The target was the small ribosomal subunit protein uS8 from the Parcubacteria group, and the site combined helical surface with neighbouring loops. The binder was a nanobody, with both chains numbered sequentially rather than by an antibody scheme.

Target sequence: MTDPIRDMFTRIRNAQAVSKKTVTLPFSKFKWQILKVLKDEHYVEEFIRRGRKNKKFIEVVLGYDEESRPRISSIEPMSKQSRRMYWGVADMRPARSGMGIYVVSTSKGVMSSYVAKKMNVGGEVICEIW

Starting nanobody: QVQLVESGGGLVQAGGSLRLSCAASGAGYIFLIMTWFRQAPGKEREFVAAVYLNPDVTTYLPSVKGRFTISRDNAKNTVYLQMSSLKPEDTAVYYCGGRAINIRKPGSVRNYWGQGTQVTVSS

Predicted structure:
């Protein structure tokens, strides 16, 4: 079974590895919600819905620093189709490096781990980003 | 362009207090996360505390929660670590780190590290 969210992370990583300005993904509402977190946290520059009425996609504008290095050093799935990973509020923490985030899907929306902590909600841990 | 400079370390007796500061030099940067780490001799670097752009959002290493308080002054680009009830096991080099964006180049976001400040807690 293909995991669309893991596919999105792979496409982003591959595009960054060859310094592409954009990467195109099949549209889904869940991908859109994740990308909003990535943009708000400055891991991607922008994301735009494109396509026609019966085939829609997302164009993601990738982020690079002033020395042309990718803004995303690591993006790793946490929850898998075969084993979901859930955290309560007490588990919310910075990514392993101390300066990254987790993306969490909660009853109040998809958000960063620190926003989830502030909103006092738990959820499914989608990925670690740093 | 950005430098993080720690200060406030030193020698203190067990039960004592210290206040660490970490000032970010360099105009035009916003720190999305500011973090304290520590590393004792022979041990791996350990997360201590983090504060986000919203100063009400903080996270602590469980062993320091209730004894240490992280805070930040966004106008000065400075993060503080108030340490109290210090124990000999708190002895370490304390490092400041942060993830910052250059507001003049919004695509430019990076992690920065300070050089560290020694904290020694004698029994």
């Amino acid at each position: 079974m293909t995991d669309p969210i893991r596919d999105m992370f792979t496409r982003i990583r591959n595009a960054q590895a060859v310094s592409k300005k954009t990467v195109t993904l099949p549209f889904s509402k869940f991908k859109w919600q994740i990308l909003k977190v990535l943009k708000d946290e400055h891991y991607v520059e922008e994301f735009i819905r494109r396509g026609r009425k019966n085939k829609k996609f997302i164009e993601v504008v990738l982020g690079y620093d002033e020395e042309s290095r990718p803004r995303i050093s690591s993006i790793e799935p946490m929850s898998k189709q075969s084993r979901r990973m859930y955290w309560g509020v007490a588990d919310m923490r910075p990514a392993r490096s101390g300066m990254g985030i987790y993306v969490v899907s909660t009853s109040k929306g998809v958000m960063s781990s620190y926003v989830a902590k502030k909103m006092n909600v738990g959820g499914e841990v989608i990925c670690e980003i740093w | 362009q950005v430098q993080l400079v720690e200060s406030g370390g030193g020698l203190v007796q067990a039960g004592g207090s210290l206040r660490l500061s970490c000032a970010a030099s360099g105009a035009g940067y916003i720190f999305l996360i500011m973090t304290w780490f520590r590393q004792a001799p022979g041990k791996e670097r350990e997360f201590v505390a983090a504060v986000y752009l919203n100063p009400d959002v903080t996270t602590y290493l469980p062993s320091v929660k209730g004894r240490f308080t992280i805070s930040r002054d966004n106008a000065k680009n400075t993060v503080y670590l108030q340490m109290s009830s210090l124990k000999p096991e708190d002895t370490a080099v304390y490092y400041c780190g942060g993830r910052a964006i250059n507001i003049r180049k919004p695509g430019s976001v990076r992690n920065y590290w300070g050089q560290g400040t020694q904290v020694t807690v004698s029994s």

CDR2 lay against target Pro94 and Tyr114, CDR1 and the framework covered target Ser97 to Met99, and CDR3 reached target His42 and the acidic Asp65 and Glu66. All structures, and the binding outcomes drawn from them, were computed rather than measured. Below, mutated residues are the binder's and their contact partners the target's; the parent is the best design so far.

The first variant combined I33P, Y52D, G107P and S108L. Ile33 had touched Met99 and Tyr52 had touched Tyr114, while the Gly107 backbone hydrogen-bonded to Arg71 and Ser108 to Glu66. Predicted binding fell sharply. No reliable pose emerged, and no single mutation could be blamed.

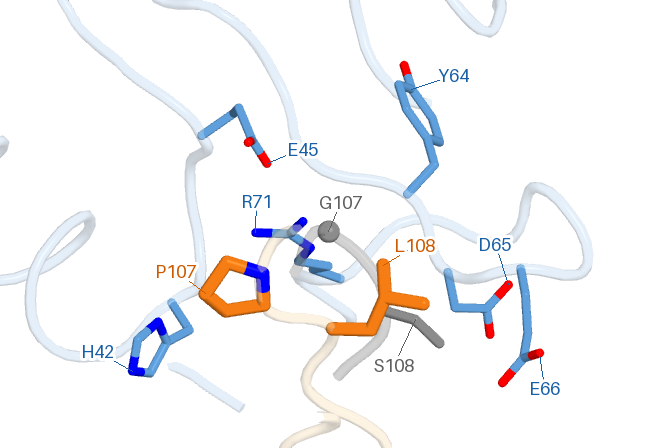
S108L and G107P near target Glu66 and Arg71, with old side chains gray, new ones orange and target residues blue. Each close-up shows one of several predicted models, with close polar atoms joined by dashes; the text goes by what most predictions agree on, which may be fewer bonds.

Y52R and S108P again replaced the partners of Tyr114 and Glu66. The consequence was much poorer predicted binding, without a dependable pose. Proline lacks serine's hydroxyl and restricts the backbone, either of which might have disturbed CDR3.

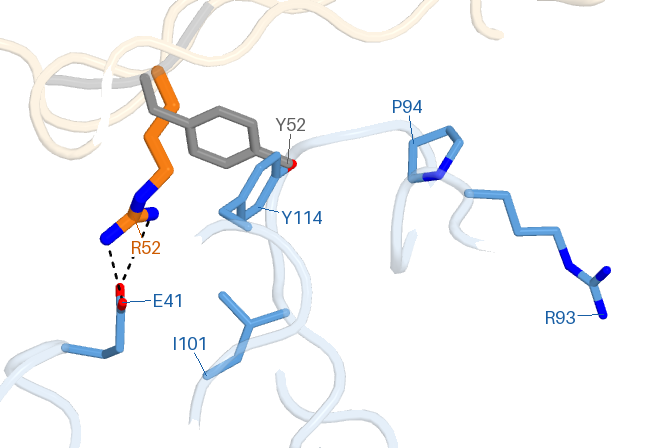
Y52R near target Glu41, Pro94 and Tyr114.

Given Y52R alone, replacing the ring against Tyr114, the variant was expected to surpass the parent, and it took its place. Arg52 kept that contact and added a salt bridge to Glu41, its long chain apparently serving both. This implicated S108P in the preceding loss.

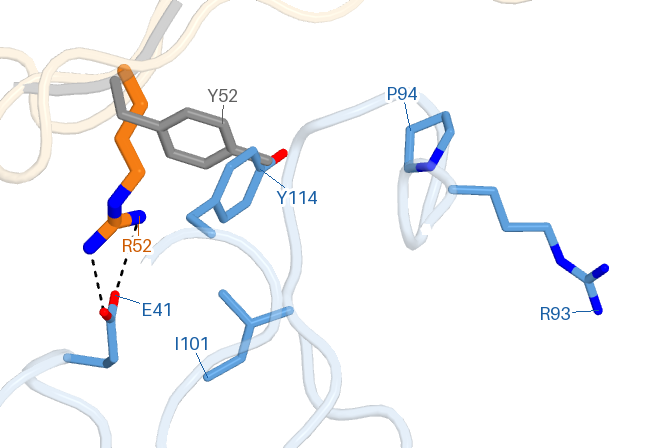
Y52R with target Glu41, Arg93 and Tyr114.

T35L, R99V, R110H and Y112R came together. Thr35 had hydrogen-bonded to the backbone of Ser97, and Arg99 to that of Glu41 and His42; Arg110 paired with Asp65, and Tyr112 grazed Met99. Modelled binding dropped steeply. The complex could not be placed with confidence, perhaps because leucine and valine side chains cannot form hydrogen bonds.

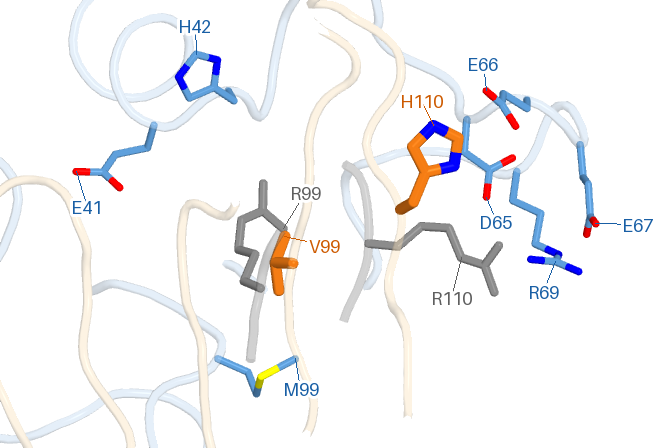
R99V and R110H near target Glu41, His42 and Asp65.

I33V shortened a residue skimming target Gly98 to Gly100, and R52T removed the arginine contacting Glu41 and Tyr114. The result was improved predicted binding, and both were carried forward. Val33 settled against Met99, suggesting that the smaller side chain fitted better, while Thr52 retained Tyr114 without the salt bridge.

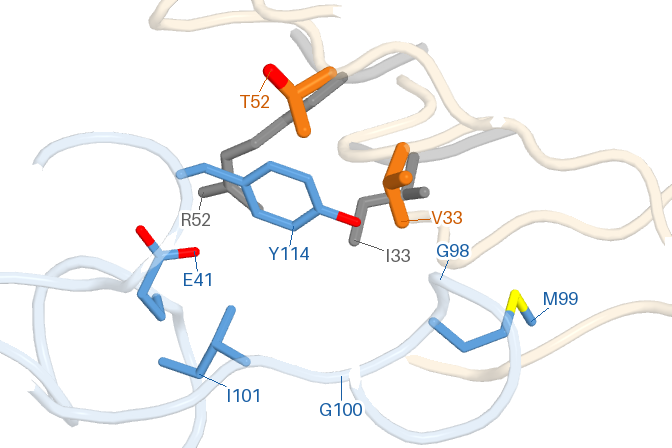
I33V and R52T among target Glu41, Met99 and Tyr114.

A50T, P55W, S108Y and R110N followed. Ala50 had brushed target Gly98 and Tyr114, Pro55 lay against Val115 and Lys118, Ser108 bonded to Glu66, and Arg110 touched Arg69. This variant was expected to fall far short of the parent. It had no convincing pose, possibly because the large aromatic rings crowded the interface.

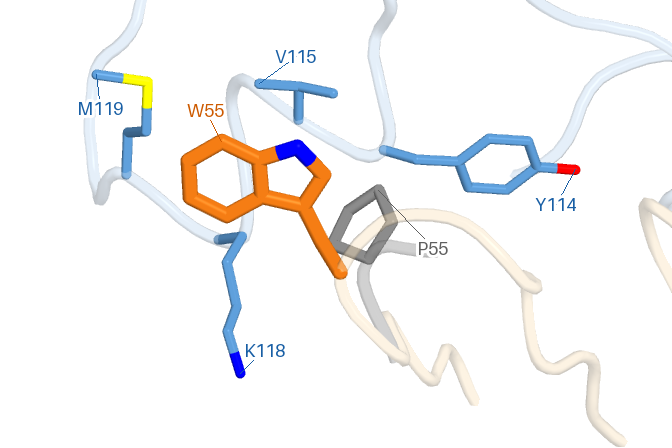
P55W beside target Val115 and Lys118.

With T52R, which exchanged the threonine on Tyr114 for arginine, predicted binding stayed about level, and the parent was retained. The Glu41 salt bridge returned to little effect, pointing to I33V as the source of the earlier gain.

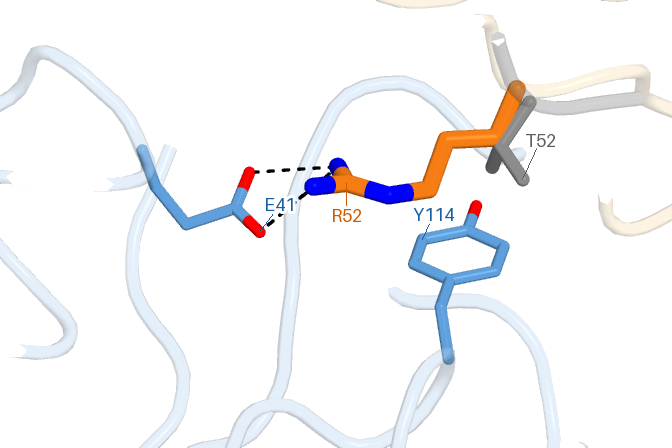
T52R with target Glu41 and Tyr114.

R104E reversed a charge with no stable partner, and S108T altered the serine bonded to Glu66. Together they greatly worsened computed binding. Glu104 remained unengaged, and Thr108 rested on Asp65 without the Glu66 bond. Either that loss or added negative charge on a loop facing acidic residues could have been responsible.

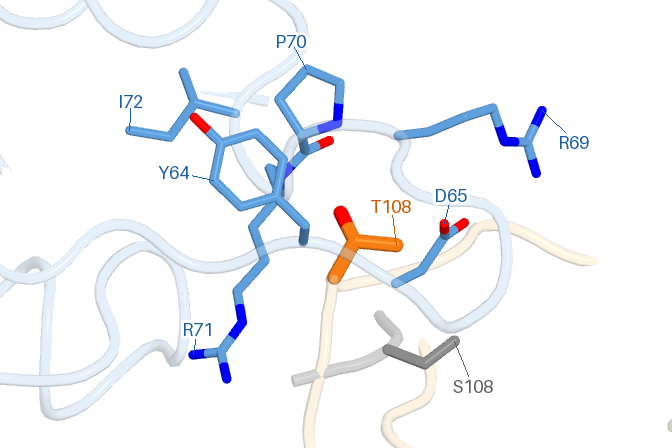
S108T near target Asp65 and Arg71, with the old binder laid onto the new pose.

Given S108K alone, at the same partner of Glu66, the variant was expected to bind far less well than the parent. Lys108 lay along Asp65 and Glu66 and bonded to the Tyr64 backbone instead. Complementary charge apparently could not replace a short, well-placed hydroxyl.

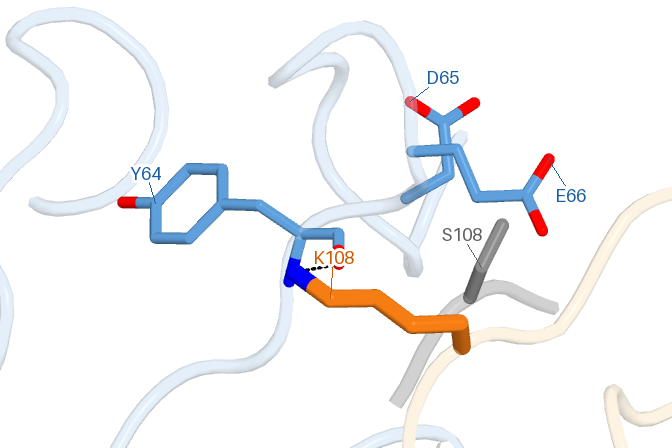
S108K beside target Tyr64, Asp65 and Glu66.

T52R, T59I, G107R and S108T changed the contacts of Thr52 with Tyr114, Gly107 with Arg71 and Ser108 with Glu66; Thr59 had only grazed Pro94, Tyr114 and Lys117. Predicted binding rose, and this variant became the parent. Ile59 packed against those residues and Arg93, plausibly filling the space better. Arg107 lay along Asp65 and Glu66, with backbone bonds to Glu66 and Arg71, and Arg52 regained Glu41. Here Thr108 bonded to Glu66 through both side chain and backbone, suggesting that its fit depended on its neighbours. No mutation could be credited alone.

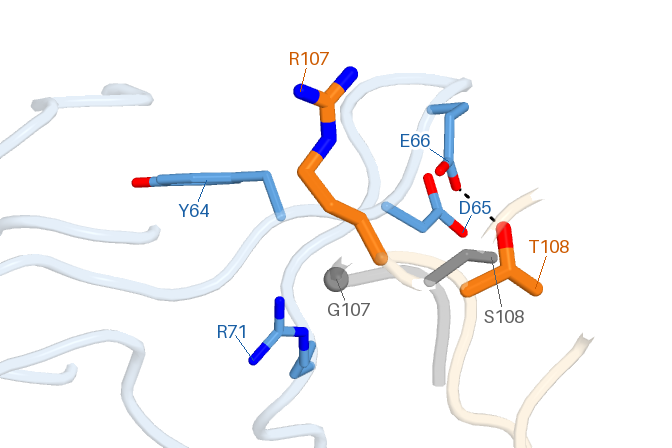
G107R and S108T near target Asp65, Glu66 and Arg71.

L32Q, R52K, P106R and R110E altered Leu32 on His42, Pro106 at the edge of Glu66, and the arginines paired with Glu41 and Asp65. The consequence was weaker predicted binding. Lys52 preserved its salt bridge, but Gln32 scarcely reached His42, and Arg106 and Glu110 found no lasting partner. Looser packing and the lost Asp65 pairing were plausible causes.

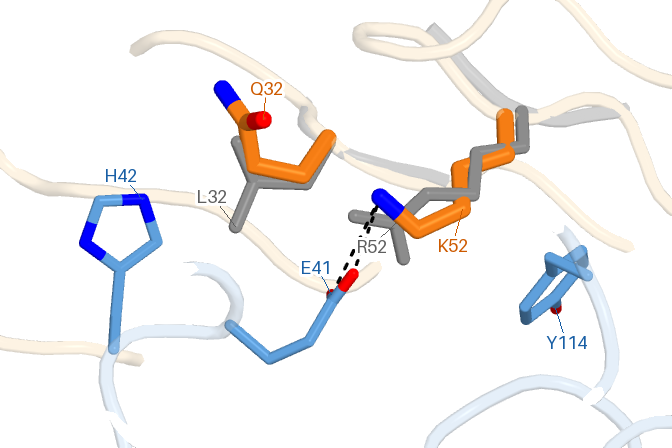
R52K and L32Q with target Glu41, His42 and Tyr114.

Given P106S and R110H, again at the residues grazing Glu66 and pairing with Asp65, the variant was expected to trail the parent widely. Ser106 made no steady contact, and His110 touched Asp65 without a salt bridge. Losing the charge, or proline's rigidity, may have mattered.

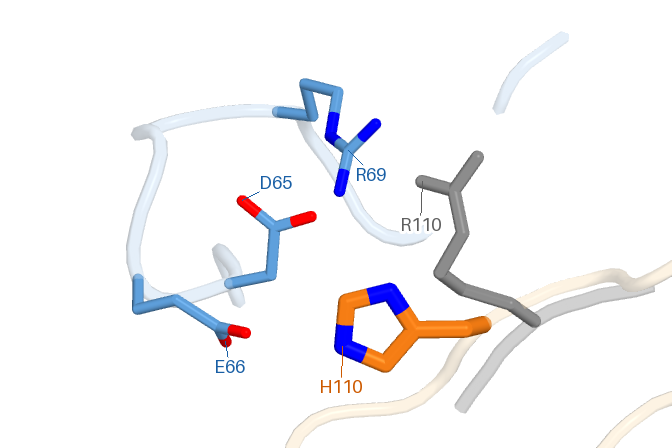
R110H near target Asp65, Glu66 and Arg69.

R52N, V57F, I59W and Y112F replaced the partner of Glu41, two aliphatic residues against Tyr114 and Lys117, and a tyrosine skimming Met99. Modelled binding went down markedly. Asn52 lost the salt bridge and Phe57 lost Lys117, while Trp59 and Phe112 kept their partners. Since that bridge had earlier been dispensable, aromatic bulk in CDR2 was a reasonable suspect.

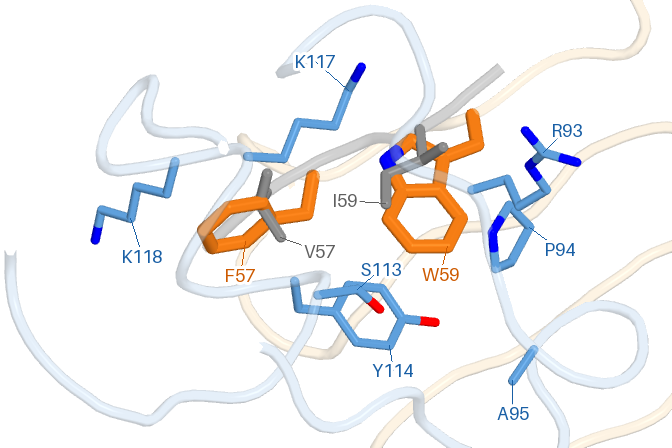
I59W and V57F against target Pro94, Tyr114, Lys117 and Lys118.

A50F, I101H, K105D and R110E changed residues contacting Tyr114, His42, Glu66 and Asp65, respectively. The result was far worse predicted binding. Phe50 broadened its contacts, but His101 barely reached His42, Asp105 disengaged, and Glu110 sat near Asp65 and Glu66, where repulsion probably contributed.

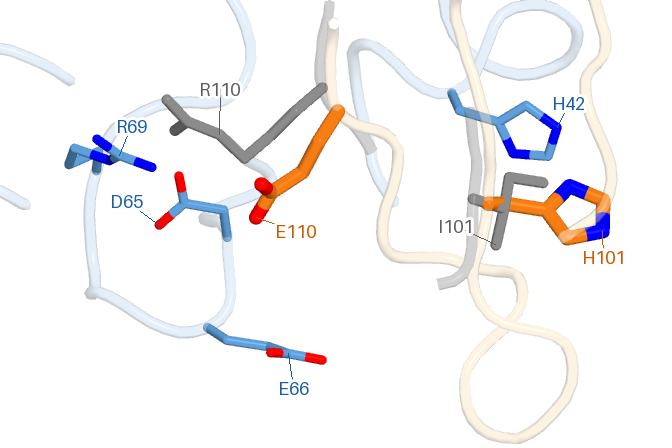
R110E and I101H near target His42, Asp65 and Glu66.

Given G98D, at a binder glycine lightly touching Met99, the variant was expected to fall well below the parent. Asp98 gained no contact, while binder Thr35 lost its bond to Ser97 and Ala50 left Tyr114. The added side chain may have displaced the surrounding interface.

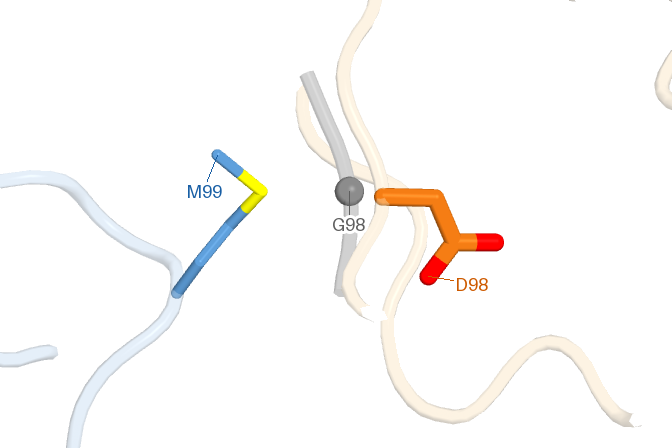
G98D beside target Met99.

The best design was therefore the tenth variant, carrying I33V, Y52R, T59I, G107R and S108T relative to the start. It had a confidently modelled interface and was predicted to bind far better than the starting nanobody.

Final sequence: QVQLVESGGGLVQAGGSLRLSCAASGAGYIFLVMTWFRQAPGKEREFVAAVRLNPDVTIYLPSVKGRFTISRDNAKNTVYLQMSSLKPEDTAVYYCGGRAINIRKPRTVRNYWGQGTQVTVSS

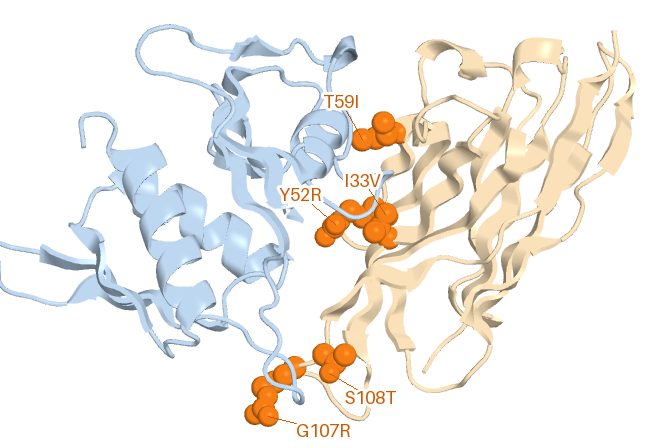
The final complex, with the target pale blue, the binder pale orange and side chains differing from the start as orange spheres.

Overall, the predictions favored modest aliphatic side chains at binder positions 33, 50, 57 and 59 around target Tyr114, and at 32 and 101 against His42. Position 52 accepted arginine or threonine. Binder Thr35 and Arg99 supplied hydrogen bonds to the target backbone, while framework aromatics covered Pro94 and Ser97 to Met99. At target Asp65 and Glu66, the favored arrangement was a small hydroxyl residue at 108 bonded to Glu66, with arginines at 107 and 110. The clearest things to avoid were proline or lysine at 108 and aspartate at binder position 98. Other acidic substitutions in CDR3 and new aromatic bulk in CDR2 also fared poorly, although they were tested only in combinations.